Designing a minibinder against a bacterial AIG2-like protein

The chemical problem at this site is to cover greasy side chains without stranding the polar groups around them. The target, a bacterial gamma-glutamylcyclotransferase AIG2-like domain-containing protein, presents hydrophobic helix faces bordered by acids, arginines and loops. A binder that strips water from those polar groups generally needs to offer them new partners.

Target sequence: MRHLFAYGTLRWNLLPEAYRPRPLPGVNPPATDPATPPLWNAETFPGLLQAVCQRLSYAGTGRVAGRLYDLGSYPGAVLGSQPVHTIVGDVYLLPPDPAVLVSLDAYEDYDPRYPERSLFRRVPVTVTLEDGRHLDCWMYEYHRDVSQAPPIPGGDYVEHWRWNIAGIKATGAQAV

Starting binder, 76 residues: SDEELQRGYIFYLYDRYGEELRPDVEAAIEELDELYENGTPEEIEDAYRRGLMRLLRKAREVAAEKGIPPPEPLGV

A model of the two together, with the target as the first chain:
């Protein structure tokens, strides 16, 4: 399995422009909205994440069955068996060496020896890409209680971020 | 390379969370150096994982003591 489904803070449009993974040959990058800033500030984007992103390639955008929750500083995905809700994510091609996944496992507090104690678990999922292909990917599923967390409507963290920015502008100064 | 990525993460944590991490950084780097010369890929991966998990745990403790933001999950 050589792909990662990223639904959260490492979504392509949320990365500083300089660190967005290059599309694979024949793959168009996601559409951008120049009025919406990325989540990460280029000047403070951690050097490790810069290095991780530079080792990834963008393979496409897709969906899985499940529900996305707002956990404050980051989202969490919970997979579902019924397609009532979907999670939108970007698919990255991983390098052949394991260091990227091991680094992400540690960031997500996933220890494969103790999955019961882990915050996230890295699980296999089949992603339906926008171009109609199906691709088996790694995904980080959230494994804590979500009963008090707001669900993210539409399951798209990029749109959620865009909405949050719009809401800040509306409440801060009714300027348009 | 893999080795550059592994070292980069270890030193990033040291640079951000400071001197309290030095013993854990030195231990992690020394083990990786030995295994890059004498170890298998599986041994290198295991050593990197163990060292990184230990460093992140220590970084969270140091952040709490100093009142600075800890290394947070990404929600990748």

All structures and outcomes here come from computation, and none from experiment. Each round mutates the baseline, meaning the best design so far. At the start, binder helices 1 and 3 lie against the target's helices, and the C-terminal tail reaches the loop around target Thr9.

Round 1. In this binder, Arg49Lys is predicted to reduce binding sharply. Arg49, on helix 3, forms a salt bridge with target Asp105 and rests against Val102 and Pro112. Lysine keeps the charge but lacks the broad, flat guanidinium group, so charge alone seems insufficient. The variant has no reliable modelled pose to confirm this.

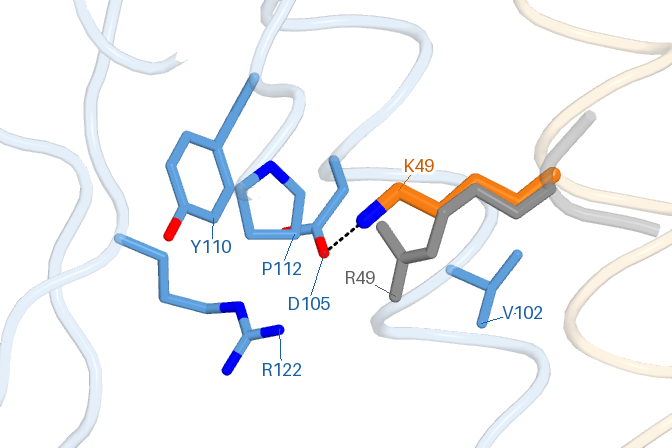
Arg49Lys near target Val102, Asp105 and Pro112, with the old side chain gray, the new one orange and target residues blue. These views use one predicted model apiece and draw its polar contacts as dashes; the description keeps to bonds found in a majority of the models.

Round 2. The likely effect of Gly75Pro is that binding gets much weaker. Gly75, in the tail, hydrogen bonds through its backbone to target Thr9 and Glu108. Proline has no amide hydrogen and restricts the backbone, which plausibly disrupts this arrangement, though the variant's placement is uncertain.

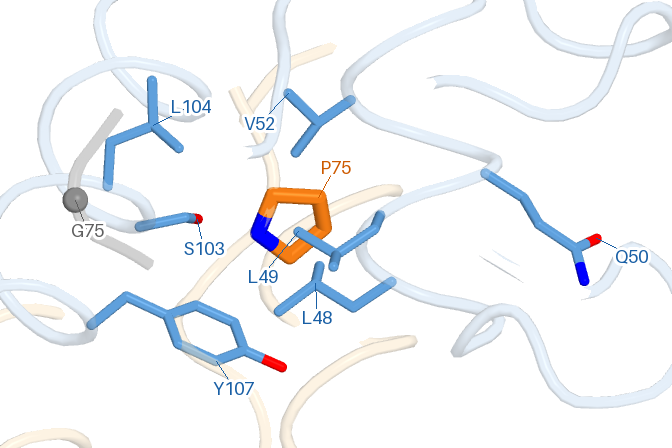
Gly75Pro overlaid on the baseline pose, with target Leu48, Leu49 and Tyr107.

Round 3. For the binder carrying Leu5Gln and Leu74Asp, predicted association is strongly disfavored relative to the baseline. Leu5, on helix 1, sits among target Leu48, Ala51, Arg55, Ala99 and Val100, while Leu74 in the tail meets target Trp40, Leu49 and Tyr107. Both mutations put polar groups into largely hydrophobic surroundings. No dependable pose emerges, and their effects cannot be separated.

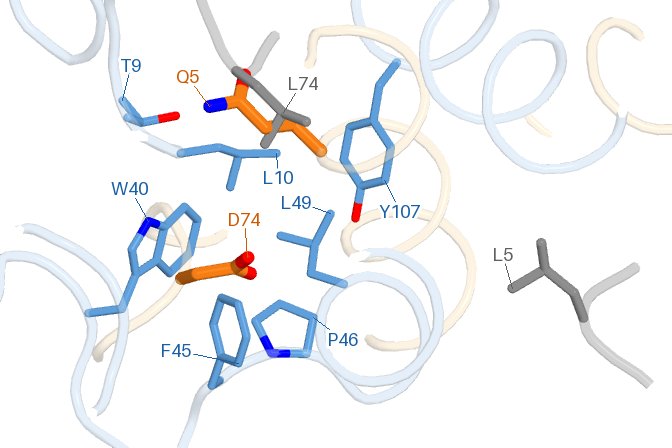
Leu74Asp and Leu5Gln overlaid on the baseline pose, with target Trp40, Leu49 and Tyr107.

Round 4. For binding to the target, Arg49Asp with Leu74Ile and Val76Gln is predicted to be very detrimental. Asp49 would put an acid beside target Asp105, Ile74 changes the tail's branching, and Gln76 replaces a valine that contacts target Ala6 and Leu10. Any of these could hurt, and the modelled complex is too uncertain to say which does.

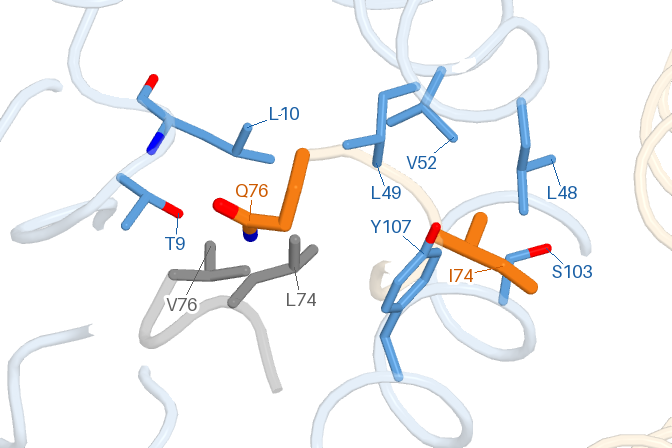
Leu74Ile and Val76Gln overlaid on the baseline pose, with target Thr9, Leu10 and Tyr107.

Round 5. In this binder, Leu56Glu greatly reduces predicted binding. Leu56, on helix 3, covers target Ala106, whose methyl group offers nothing to a carboxylate. The cost of burying a charge is a reasonable explanation, although there is no trustworthy pose to inspect.

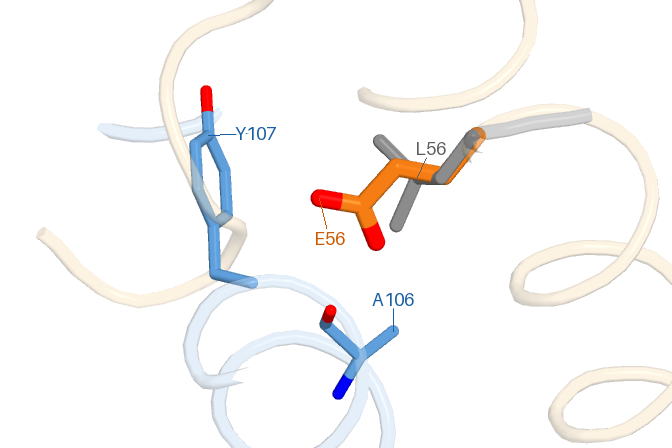
Leu56Glu overlaid on the baseline pose, with target Ala106 and Tyr107.

Round 6. The expected effect of Leu74Arg is that binding gets weaker. The backbone hydrogen bonds to target Thr9 and Glu108 survive, as do contacts with Trp40 and Tyr107. Arginine also touches target Thr9 and Tyr74 but gives up Leu49. It probably stands in only partly for a compact hydrophobic side chain.

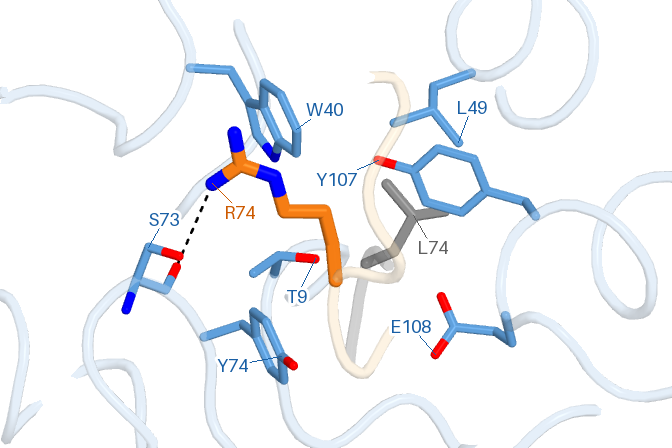
Leu74Arg with target Thr9, Trp40, Leu49, Tyr74 and Tyr107.

Round 7. With Leu5Lys and Met53Phe, modelled association is heavily disfavored against the baseline. Lys5 would bring positive charge into the hydrophobic patch beside target Arg55, and Phe53 puts a rigid ring where methionine meets target Ala106. The complex is not convincingly placed, so either could be responsible.

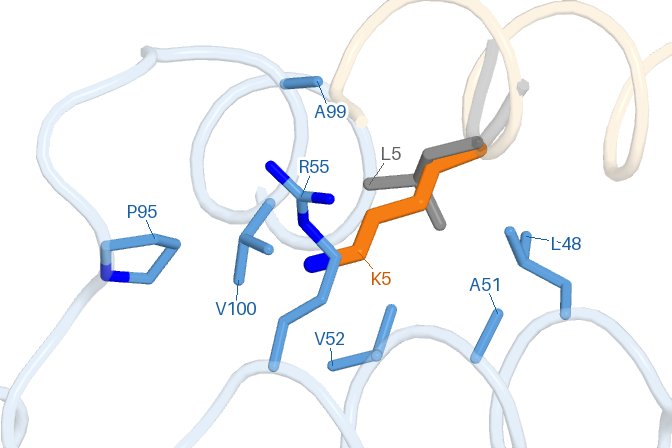
Leu5Lys overlaid on the baseline pose, with target Leu48, Arg55 and Val100.

Round 8. For predicted binding, Arg49Leu is detrimental. Leucine keeps target Val102 and Pro112 and adds Ala106, but the Asp105 salt bridge goes, as does the one between binder Arg60 and target Asp109. Arginine may suit this spot by combining packing with charge pairing. The contacts do not explain why leucine fares less badly than lysine.

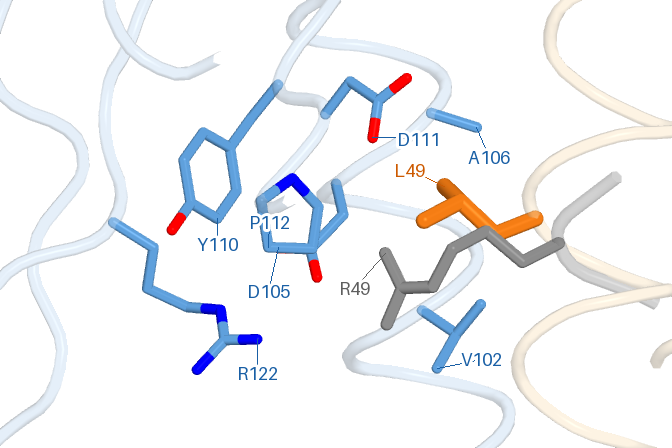
Arg49Leu with target Val102, Asp105, Ala106 and Pro112.

Round 9. In this binder, Ser1Asp, Leu5Phe and Tyr9Leu together boost predicted binding. Asp1 forms a salt bridge with target Arg55, replacing a backbone hydrogen bond. Phe5 keeps leucine's partners except target Leu48, which Leu9 still touches while giving up tyrosine's contacts with Ser103 and Tyr107. Binder Tyr12 gains a hydrogen bond to the backbone of target Gly47. Helix 1 may sit better overall, but no single mutation can take the credit. All three enter the baseline.

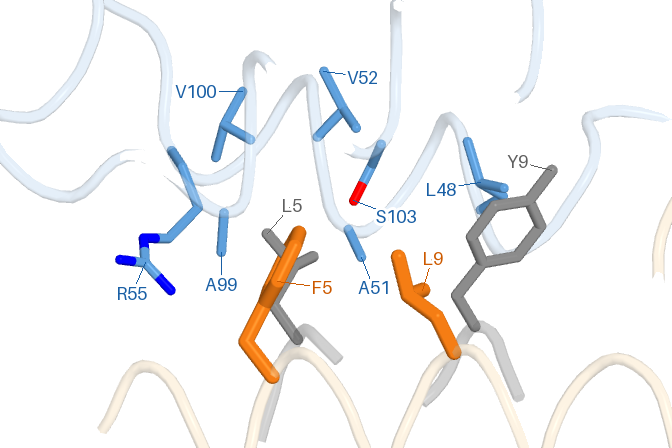
Leu5Phe and Tyr9Leu with target Leu48, Ala51, Arg55 and Val100.

Round 10. The likely effect of Glu45Phe, Asp46Glu and Glu72Gln is that binding gets far weaker. On helix 3, Phe45 moves from target Val102 to Pro98 and Ala99, and Glu46 preserves a salt bridge with target Arg113. In the tail, Gln72 trades a hydrogen bond to target Ser73 for contacts with Pro46, Leu49 and Tyr107. These changes do not obviously account for so large a drop.

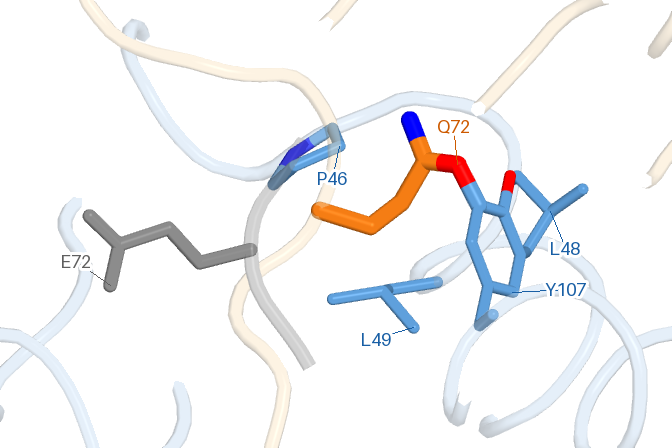
Glu72Gln with target Pro46, Leu49 and Tyr107, the old binder overlaid on the new pose.

Round 11. For the binder carrying Arg50Glu, predicted association is on par with the baseline. This helix 3 mutation turns a repulsion with target Arg113 into a salt bridge, but places the new acid near target Asp111. The two effects may cancel, and Arg50 stays.

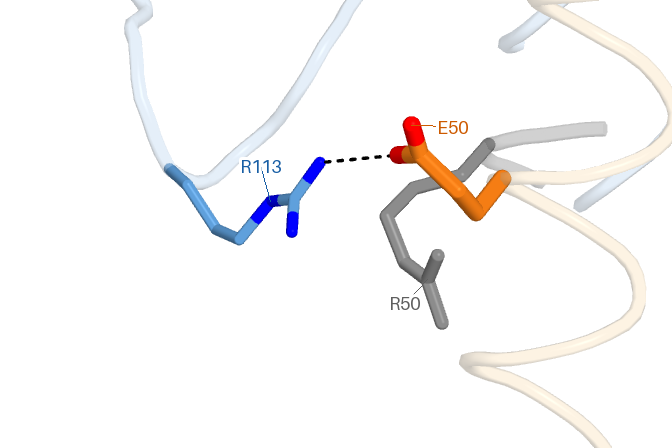
Arg50Glu with target Arg113.

Round 12. For binding to the target, Glu72Gln alone is computed to be neutral. The hydrogen bond to target Ser73 disappears and glutamine only grazes Tyr107, so that bond appears dispensable. This points the loss in round 10 toward the helix 3 mutations or the combination. The baseline keeps Glu72.

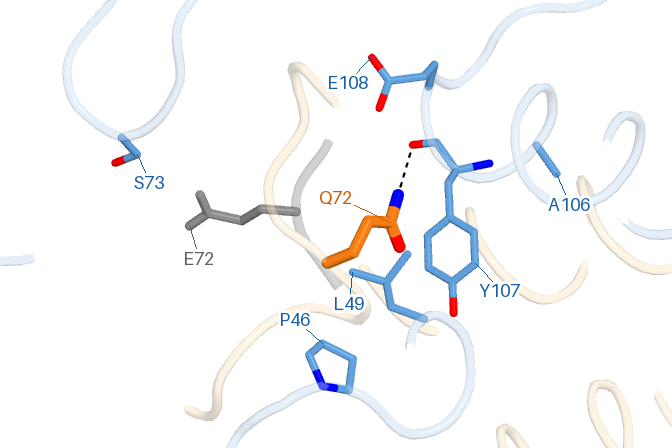
Glu72Gln with target Ser73 and Tyr107.

Round 13. In this binder, Leu9Val is predicted to boost binding. Valine still contacts target Leu48, and nearby binder Phe5 now reaches target Val52. The smaller side chain may let helix 1 settle more snugly, even though binder Leu74 loses its hydrogen bond to target Thr9 in this model. Val9 is carried forward.

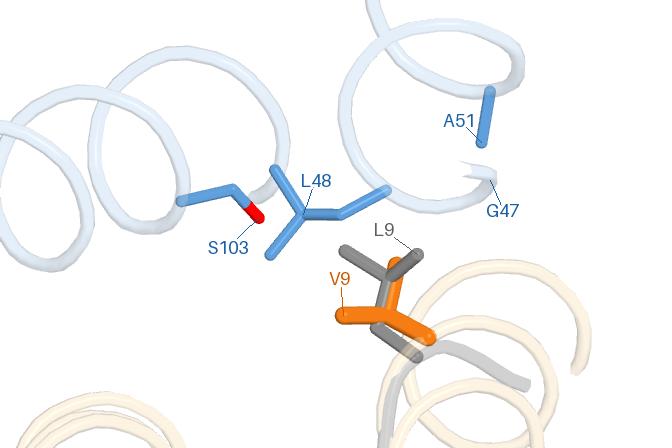
Leu9Val with target Gly47, Leu48 and Ala51.

Round 14. The expected effect of Gln6Val with Tyr14Arg, both on helix 1, is that binding gets stronger. Val6 only brushes target Ala99, which glutamine lay against, and position 14 has no lasting target contact before or after. Elsewhere, binder Phe5 gains target Ser103 and binder Pro71 gains target Tyr107, while other tail contacts are lost. The local contacts do not explain the improvement. Both mutations join the baseline.

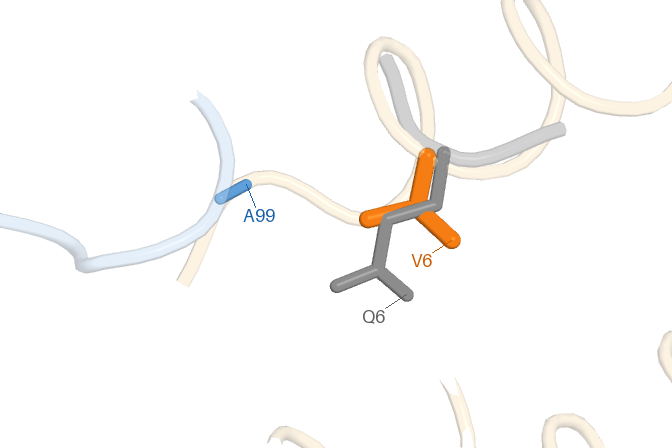
Gln6Val with target Ala99.

Round 15. For the binder carrying Met53Arg, modelled association is favored over the baseline. Methionine touches target Ala106 and Asp111 without pairing with the acid. Arginine leaves Ala106, forms a salt bridge with Asp111 and hydrogen bonds to the backbone of target Tyr110. That polar match probably supplies the gain, and Arg53 is kept.

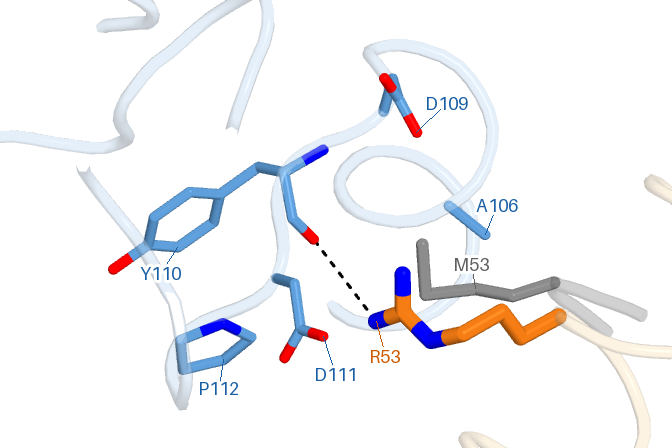
Met53Arg with target Ala106, Tyr110 and Asp111.

Round 16. For binding to the target, Glu45Arg with Arg53Lys is predicted to be neutral. Arg45 keeps target Pro98 but loses Val102. Lys53 retains the Asp111 salt bridge, drops the bond to target Tyr110 and sits near the like charge of Arg113. Positive charge may be the main requirement at position 53, although the two mutations could offset each other. Neither is kept.

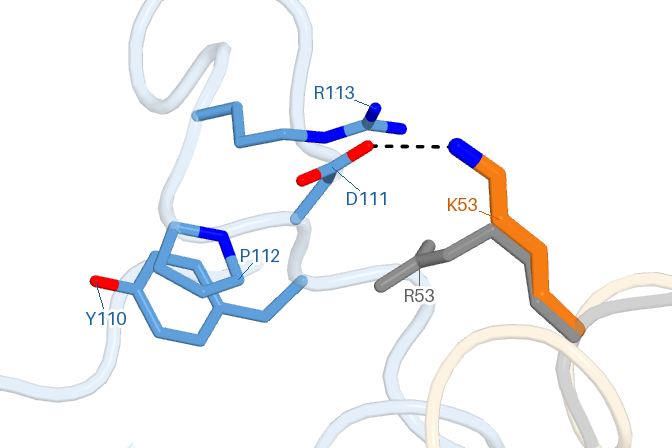
Arg53Lys with target Tyr110, Asp111 and Arg113.

The best design is the one from round 15, carrying Ser1Asp, Leu5Phe, Gln6Val, Tyr9Val, Tyr14Arg and Met53Arg. It is predicted to bind far better than the start, and its interface is modelled with confidence, although the Asp1 salt bridge does not persist in it.

Final binder: DDEEFVRGVIFYLRDRYGEELRPDVEAAIEELDELYENGTPEEIEDAYRRGLRRLLRKAREVAAEKGIPPPEPLGV

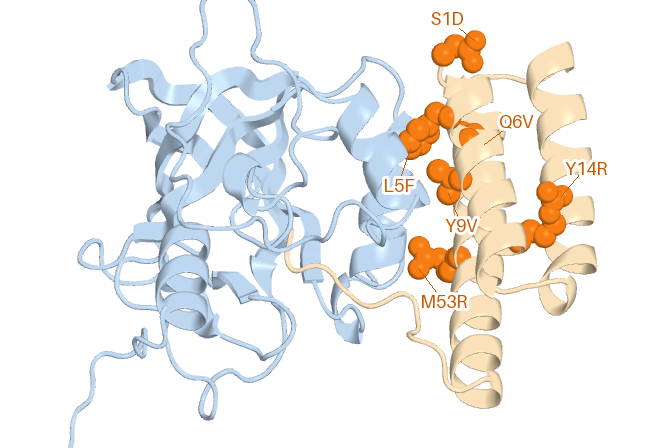
The final complex, with the target pale blue, the binder pale orange and side chains that differ from the start as orange spheres.

So what does this target want? On helix 1, the predictions favor a large hydrophobic residue at binder position 5, with phenylalanine against target Ala51, Val52, Ala99 and Val100, and a small one at position 9, with valine against target Leu48. On helix 3, they favor arginine at 49 for target Asp105, a positive side chain at 53 for target Asp111, and leucine at 56 over target Ala106. In the tail, they favor keeping Leu74 against target Trp40, Leu49 and Tyr107, with Gly75 and Val76 offering their backbones to the loop around target Thr9 and to Glu108.

The predictions argue against charge at binder positions 56 and 74, proline at 75, and replacing Arg49, even with lysine. Polar residues at 5 or 76 and phenylalanine at 45 or 53 also look risky, though these appear only alongside other mutations. Positions 50 and 72 tolerate the substitutions tried, with no predicted gain.